# A nanobody against the acidic and aromatic face of a zinc finger protein

This site on a CHC2-type zinc finger protein from Intestinimonas butyriciproducens asks a binder to cover aromatic rings while satisfying the carboxylates beside them. Burying rings is generally favorable, but stripping water from a charge is costly unless a partner replaces it.

Target sequence: MNFRSDGIAARIKESLTAEQVARRYGYEPNRSGFMNCPFHAGDRTASLKLYPGTGGWHCFGCGRGGSVIDFAMELFGVSFGQAVLRLNDDFSLGLTNHRPTHAQASQAARERMDEARRLKEYRREYESRTVLYRALWVSKQMGPDAPLYPVACRELDRLDYWFDEHPWR

Starting nanobody: QVQLVESGGGLVQAGGSLRLSCAASGIDSSLYIMAWYRQDPGKQRALVARIRSDGSTYYDDSVKGRFTISRDNAKNTVHLQMNSLKPEDTAVYYCNARNIPAFERYWGQGTQVTVSS

Predicted starting complex, target first:
Amino acid sequence: MNFRSDGIAARIKESLTAEQVARRYGYEPNRSGFMNCPFHAGDRTASLKLYPGTGGWHCFGCGRGGSVIDFAMELFGVSFGQAVLRLNDDFSLGLTNHRPTHAQASQAARERMDEARRLKEYRREYESRTVLYRALWVSKQMGPDAPLYPVACRELDRLDYWFDEHPWR
Amino acid sequence: QVQLVESGGGLVQAGGSLRLSCAASGIDSSLYIMAWYRQDPGKQRALVARIRSDGSTYYDDSVKGRFTISRDNAKNTVHLQMNSLKPEDTAVYYCNARNIPAFERYWGQGTQVTVSS
Repeated sequence: MNFRSDGIAARIKESLTAEQVARRYGYEPNRSGFMNCPFHAGDRTASLKLYPGTGGWHCFGCGRGGSVIDFAMELFGVSFGQAVLRLNDDFSLGLTNHRPTHAQASQAARERMDEARRLKEYRREYESRTVLYRALWVSKQMGPDAPLYPVACRELDRLDYWFDEHPWR
Repeated sequence: QVQLVESGGGLVQAGGSLRLSCAASGIDSSLYIMAWYRQDPGKQRALVARIRSDGSTYYDDSVKGRFTISRDNAKNTVHLQMNSLKPEDTAVYYCNARNIPAFERYWGQGTQVTVSS
């Protein structure tokens, strides 16, 4: 199935706004259409703009952007075709021959919402550890004679072990 | 384009020494946490030694006192001096670079170390 040449991708882009897609997966923009970017670590300044209509999205912090399809690709780490199928199913657009039962559709929707929730929790946990790391680093730079130096060294060792195994997703 | 290129691996008898080198390009390694990992067949990579941008180090207990990680900022290289080698040190050794906290990660291709009994 060639989603680019069959016009299905164009139909998805015409049918969904970036705000609809972000909200579907648990991301609320502010009144100006901005949200914290989930695609680069540490965004606390709401750097990702969700444009109205078919305008897509852009993050001014990391430079990522594109259509609603690109948003789903980045959010879930899936291919273009997989993102098309997910959006078609999650918004009941009916653009493919996939005809799940109501029960199958409900289970798939729950699984995708659980996946989105787990990714959001992972990103929040990553950011929390980043804040702690930076605070401990400052404490360590006060020098070996400072009262908190041994604690900072031990906790930085533990955090470095965690970060070695946990890339930003 | 960031590259980490390991060298210095080979075959050595138990009790011998090897010095691994990791040449970095495309980054200033003095600003990164640099590390050596090793991987036994069928297992995940395990941390051997780490050196942070402030010069502080960490060593796995199995290599403490035998291995020394060091940094040569002028040559943009990191070294692992491996002394008193044992057969259980046999592995592929990988150089790793990570910024703080960990938004960038780079791996070398690995170098084989084989310690014969």

Positions run sequentially along each chain, without antibody numbering. All structures and binding outcomes here are computed estimates, and none has been measured.

Initially, the binder's R50 and R52 in CDR2 and R98 in CDR3 form salt bridges with a helical acidic patch, the target's D157, D160 and D164. Binder D54 pairs with target K140, while CDR3 lies across target Y126, T130, Y133 and F163. Each candidate adds several mutations to the running best, beginning with this design.

## CDR3 and the acidic helix

The first candidate changes I to P at position 100, F to P at 103 and R to A at 105, and the outcome is a predicted loss of binding. These CDR3 residues originally rest on target Y133, lie against A41 and Y126, and hydrogen-bond to the backbone around D164, respectively. No reliable pose emerges, so the responsible change is unclear.

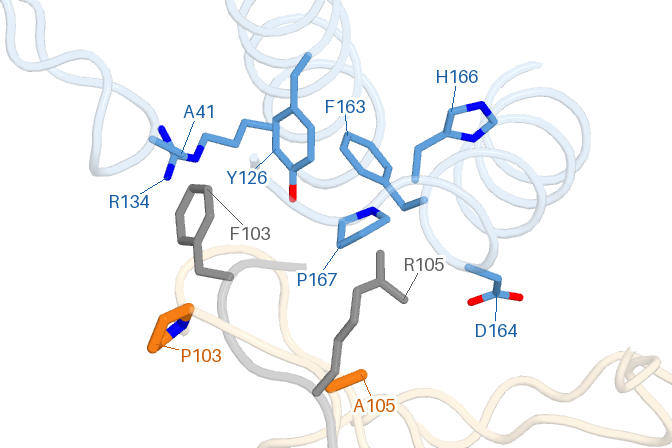
F to P at 103 and R to A at 105, overlaid on the earlier pose near target Y126, F163 and D164, with old side chains gray, new ones orange and target residues blue. Throughout, dashed lines are the polar contacts of just the one model drawn; some don't hold up in repeat predictions, and the text doesn't count them.

Next come R to W at position 50, D to F at 54, R to K at 98 and A to W at 102. Against the running best, this variant loses heavily on predicted affinity. Aromatic rings cannot replace the salt bridges from binder R50 to target D164 and binder D54 to target K140, which may explain why no convincing complex forms.

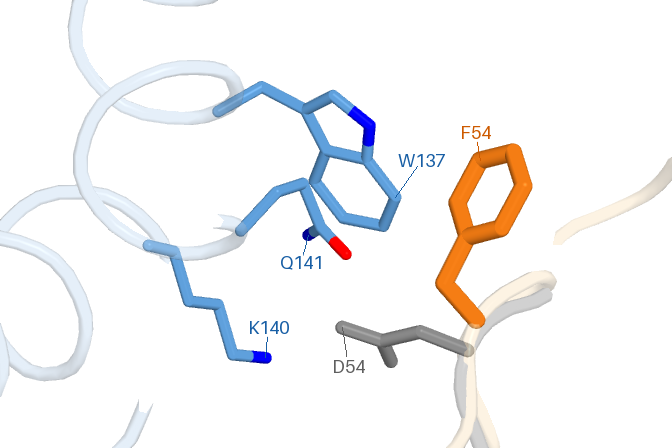
D to F at 54, overlaid on the earlier pose beside target W137, K140 and Q141.

For R to D at position 50, S to Y at 56 and Y to P at 58, the prediction is a large setback. Binder S56 gives up a hydroxyl that bonds to target K140, and position 50 would now present an acid to target D160 and D164. Repulsion is plausible, though the placement is too uncertain to show it.

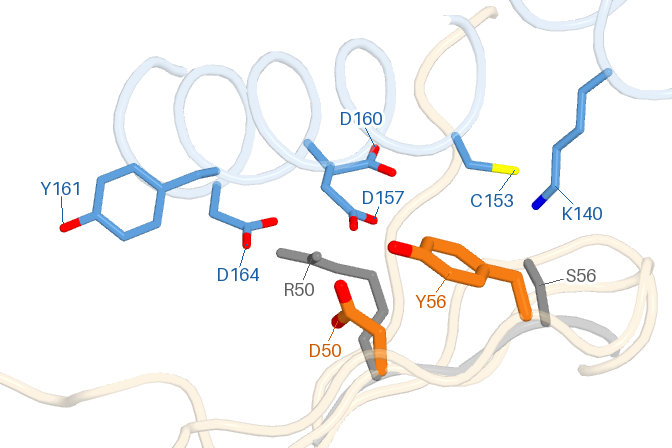
R to D at 50 and S to Y at 56, overlaid on the earlier pose near target K140, D160 and D164.

Changing D to Q at position 54, S to D at 56 and I to V at 100 makes predicted binding much weaker, with no dependable pose. Moving the acid along CDR2 apparently fails to replace binder D54's pairing with target K140, although the shorter valine may also cover target Y133 less well.

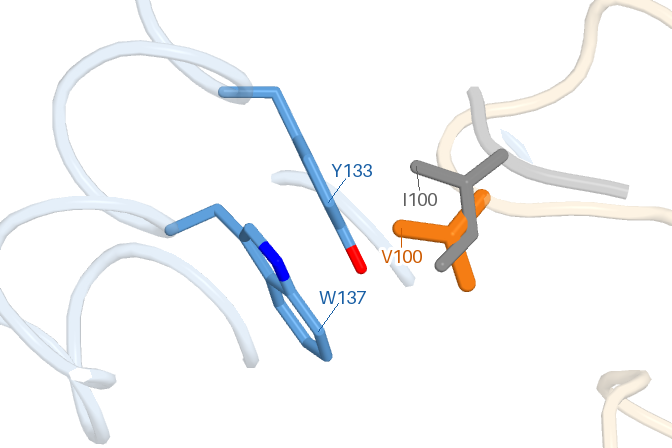
I to V at 100, with target Y133 and W137.

With R to K at position 50, S to G at 56, R to N at 98 and R to V at 105, the outcome is a loss of predicted binding. The nanobody sits differently. Its K50 keeps the salt bridge to target D164, but N98 leaves the acids and only grazes target Y126. Binder V105 trades backbone hydrogen bonds for contact with target W168, and G56 loses touch with target K140. Poorer pairing of the acidic patch is a likely contributor.

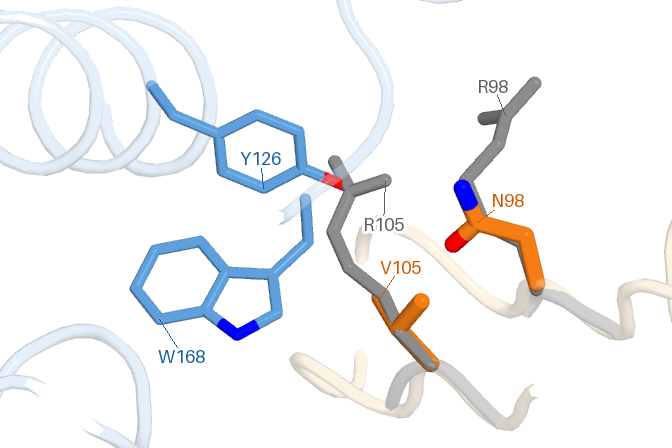
R to V at 105 and R to N at 98 near target Y126 and W168, with the old binder overlaid on the new pose.

## CDR2 and its charged neighbors

Another candidate carries D to Y at position 54, S to Y at 56 and I to L at 100. It falls far behind the running best on predicted affinity and finds no settled position. Bulky tyrosines replace the small polar partners of target K140, perhaps crowding that edge as well as removing its salt bridge.

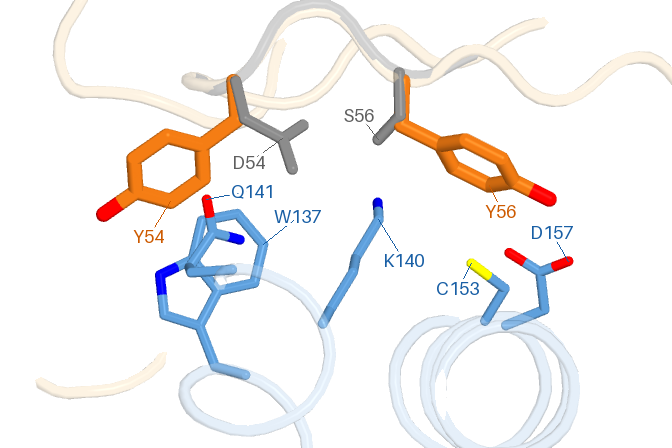
D to Y at 54 and S to Y at 56, overlaid on the earlier pose near target W137, K140 and Q141.

For S to E at position 53, R to K at 98 and F to I at 103, the computed verdict is a major setback. Binder S53 only brushes target W137, whereas R98 bridges target D160 and D164 and F103 covers target Y126. Lysine keeps the charge but lacks arginine's broad hydrogen-bonding head, which could matter; without a credible pose, that remains a guess.

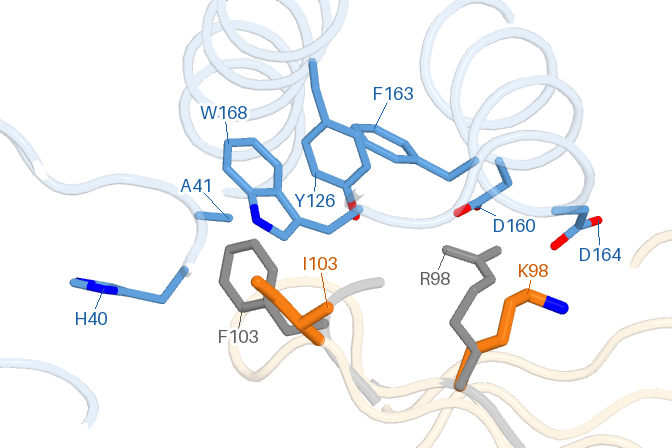
F to I at 103 and R to K at 98, overlaid on the earlier pose near target Y126, D160 and D164.

Changing R to K at position 50, R to S at 52 and R to K at 105 makes modelled binding far weaker, leaving the complex poorly defined. Binder R52 lies on target W137 and pairs with D157 and D160. Serine can do neither job, and relief from the like charge of target K140 seems insufficient compensation.

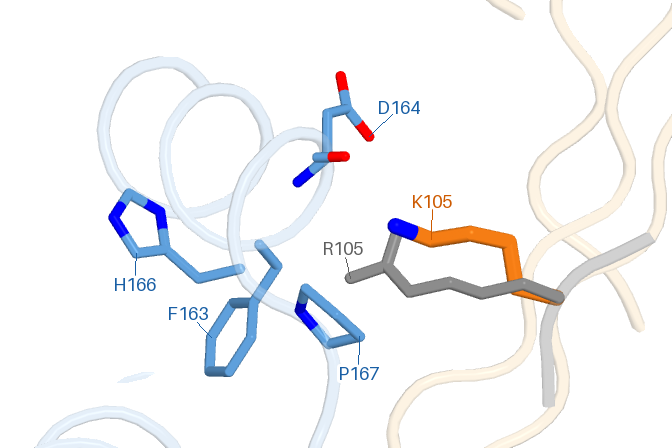
R to K at 105, overlaid on the earlier pose beside target F163, D164, H166 and P167.

The outcome of D to N at position 54, I to M at 100 and R to K at 105 is a large predicted loss of binding. Asparagine keeps aspartate's shape but not its charge toward target K140. The other mutations alter contacts with target Y133 and the backbone near D164, and no trustworthy pose separates these effects.

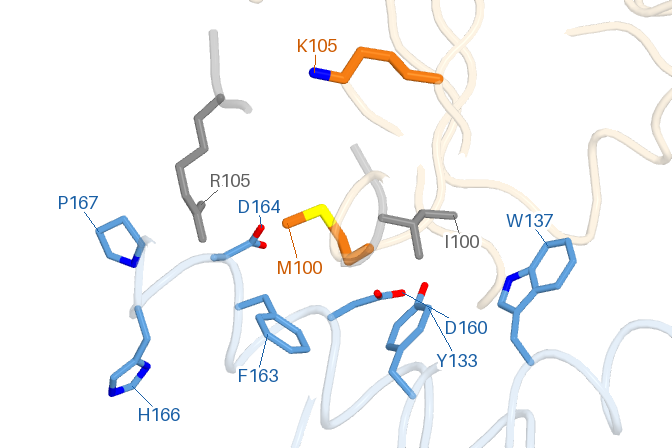
I to M at 100 and R to K at 105, with target Y133, F163, D164 and H166.

## The aromatic surface and its borders

Now CDR3 takes P to F at position 101, A to T at 102 and F to P at 103. Against the running best, this variant wins on predicted affinity, and all three mutations carry forward. Position 101 moves from target T130 and F163 onto R134 and W137, adding a backbone hydrogen bond to R134. Binder T102 loses alanine's backbone bond to target Y126, but P103 nestles against target A41, G42, Y126, E127 and T130.

Elsewhere, binder R50 gains a salt bridge to target D160, I33 reaches target Y133 and L47 reaches target D164, while hydrogen bonds from binder Y37, D54 and S56 disappear. The loop probably fits the helix better as a unit. Proline at 103 also appears in the first candidate, so it is no guarantee alone.

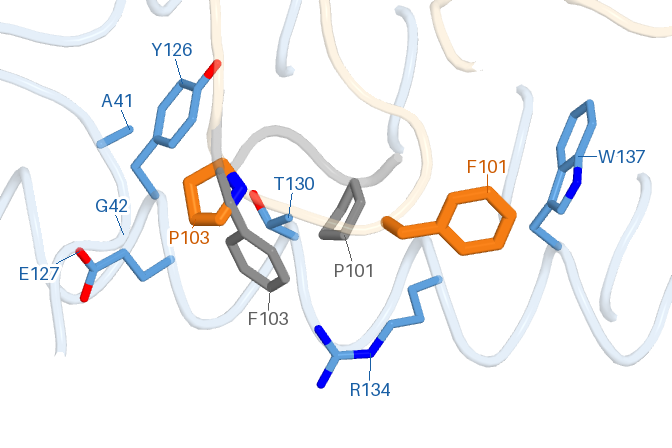
F to P at 103 and P to F at 101 near target Y126, T130, R134 and W137, with the old binder overlaid on the new pose.

On this new background, R to K at position 52, S to G at 53, Y to G at 58 and P to V at 103 amount to a large predicted setback, without a reliable pose. Glycine removes the ring with which binder Y58 now touches target Y161, and lysine may not reproduce R52's reach across target D157 and D160.

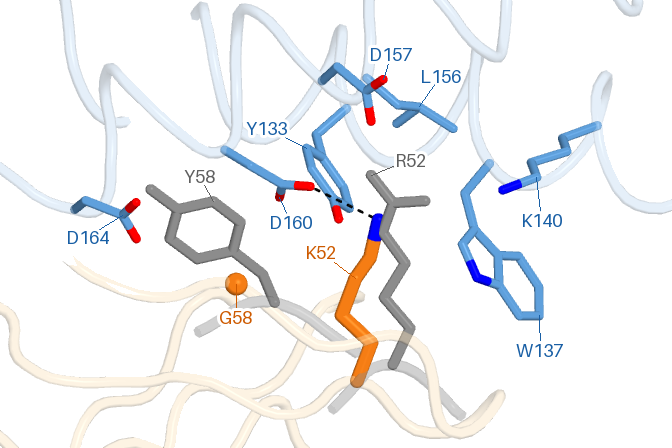
R to K at 52 and Y to G at 58, with target W137, D157 and D160.

Changing R to L at position 52, D to E at 54, Y to F at 58 and F to I at 101 makes expected binding much weaker, and the placement becomes uncertain. Leucine cannot pair with target D157 or D160, and isoleucine offers no flat face to target R134 and W137. The milder changes at 54 and 58 cannot be judged separately.

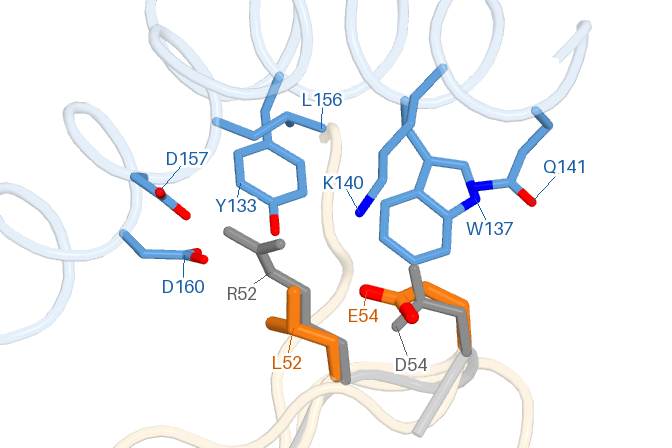
R to L at 52 and D to E at 54, overlaid on the earlier pose near target K140, D157 and D160.

With I to L at position 33, S to I at 53, Y to A at 58 and E to Y at 104, the outcome is a steep loss of predicted binding. Binder I33 and Y58 touch target Y133 and Y161, while S53 contributes little contact and E104 none consistently. With no firm new pose, the contacts do not explain so large a drop.

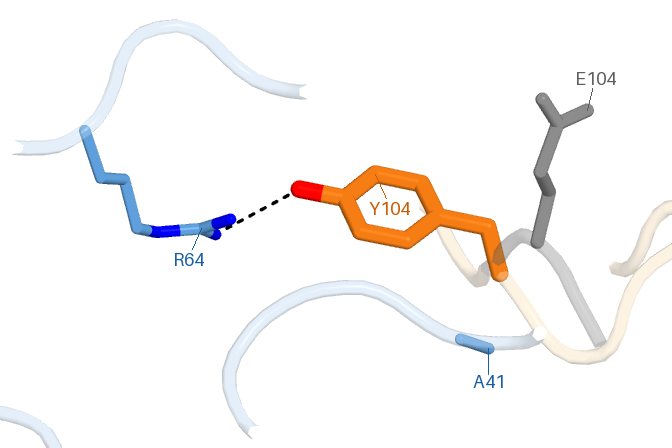
E to Y at 104, with target A41 and R64.

The next candidate has R to Y at position 50, S to G at 53, I to L at 100 and F to L at 101. It trails the running best badly on predicted affinity and has no convincing pose. It removes both the charge facing target D160 and D164 and the ring against target R134 and W137; either could be costly.

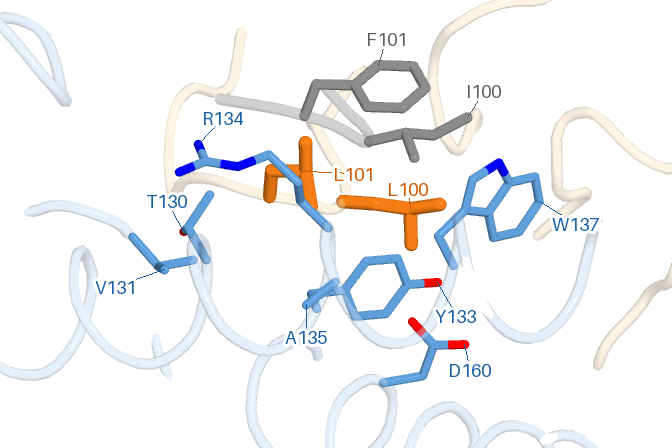
F to L at 101 and I to L at 100, overlaid on the earlier pose near target Y133, R134 and W137.

For R to K at position 52, I to L at 100 and P to T at 103, the prediction is a severe setback. Binder K52 holds target D160 but loses D157 and W137, and L100 merely skims target Y133 and W137. Binder T103 hydrogen-bonds to the target's A41 backbone and touches Y126 and W168, yet leaves E127 and T130. Binder D54's salt bridge to target K140 also goes, suggesting a general loosening.

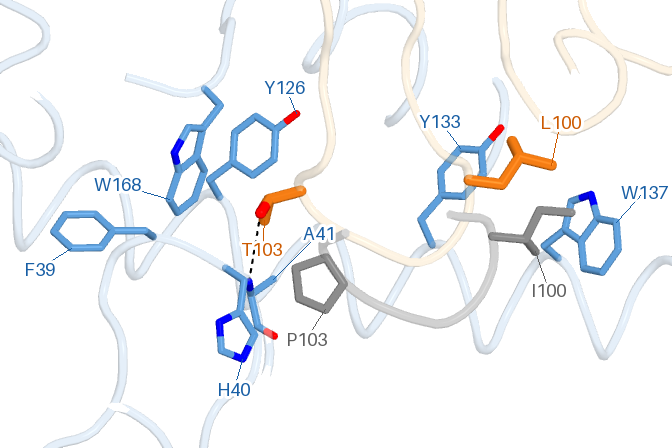
P to T at 103 and I to L at 100, with target A41, Y126, Y133, W137 and W168.

Changing R to K at position 50, T to G at 102 and P to A at 103 makes predicted binding weaker. The pose shifts, although binder K50 retains salt bridges to target D160 and D164, and R98 gains one to D164. Binder G102 makes only glancing contacts, and A103 exchanges proline's broad packing for a backbone bond to target Y126. Binder I33, L47 and R52 also lose packing, so charge pairing alone seems insufficient.

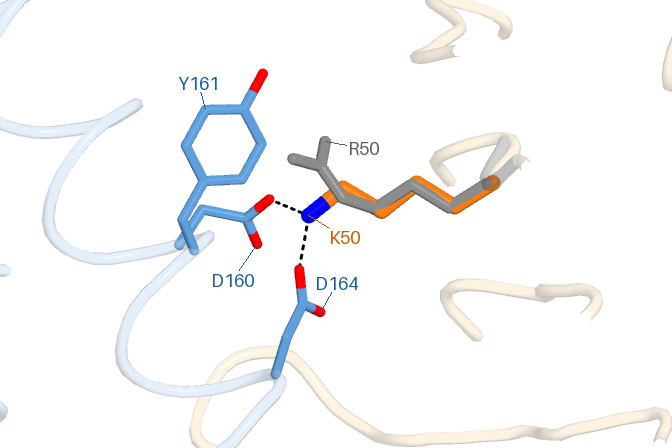
R to K at 50 near target D160, Y161 and D164, with the old binder overlaid on the new pose.

## CDR3 and the target's C-terminal loop

The outcome of I to V at position 33, S to V at 56, I to P at 100 and R to A at 105 is a predicted gain in binding, and all four are kept. Binder P100 stays on target Y133 but leaves W137, V33 loosens from Y133, and position 56 still makes no steady contact. Binder A105 surrenders hydrogen bonds to target Y126 and the backbone of F163 and H166, barely reaching W168.

Meanwhile, binder F101 gains target Y133 and P103 gains target W168, perhaps because smaller neighbors and a stiffer loop let them settle. The mutations at 100 and 105 also occur in the unsuccessful first candidate, so their value probably depends on the surrounding sequence.

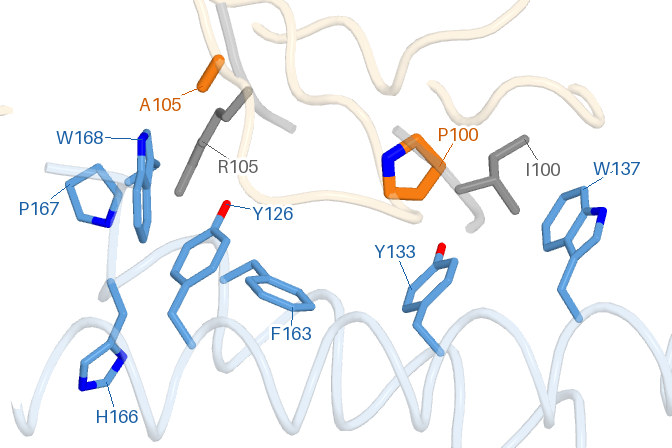
R to A at 105 and I to P at 100, with target Y126, Y133, W137 and W168.

Another combination is R to L at position 50, R to P at 52, R to K at 98 and P to R at 103. Against the running best, it loses by a wide margin on predicted affinity, with no dependable pose. Every arginine paired with the acidic patch is replaced, and a long, charged side chain supplants the compact proline beside target Y126, E127 and W168.

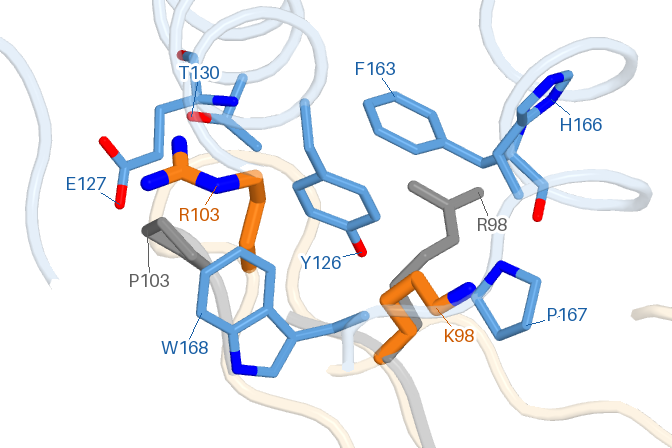
P to R at 103 and R to K at 98, overlaid on the earlier pose near target Y126, E127, F163 and W168.

## What the site favors

The overall best combines the mutations at 101, 102 and 103 with those at 33, 56, 100 and 105. Its predicted binding is far better than the starting design's, with moderate confidence in the modelled interface.

Final sequence: QVQLVESGGGLVQAGGSLRLSCAASGIDSSLYVMAWYRQDPGKQRALVARIRSDGVTYYDDSVKGRFTISRDNAKNTVHLQMNSLKPEDTAVYYCNARNPFTPEAYWGQGTQVTVSS

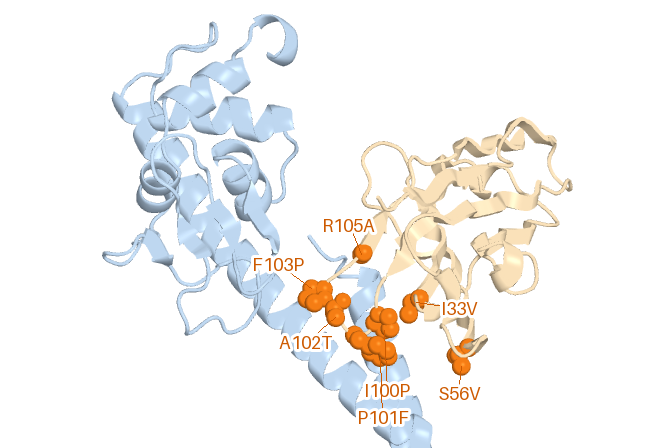
The final complex, with the target pale blue, the binder pale orange and side chains differing from the start as orange spheres.

The predictions favor arginines at binder positions 50, 52 and 98 against the target's D157, D160 and D164, and aspartate at 54 against target K140. Every candidate altering one of these fares worse, even with charge preserved, though none changes it alone.

Beside these charges, they favor close nonpolar contact: binder F101 against target Y133, R134 and W137, flanked by P100 on target Y133 and P103 on target Y126, E127 and W168. Binder Y58 covers target Y161, while framework L47 and Y37 support target D164. Positions 33, 56, 102 and 105 can do with modest side chains and little direct contact.

The changes to avoid, on these predictions, are neutralizing or reversing the paired charges, assuming lysine can stand in for arginine, and replacing F101 or P103 once the loop is fitted. CDR3 mutations are best judged together, since the same ones appear in both stronger and weaker predicted binders.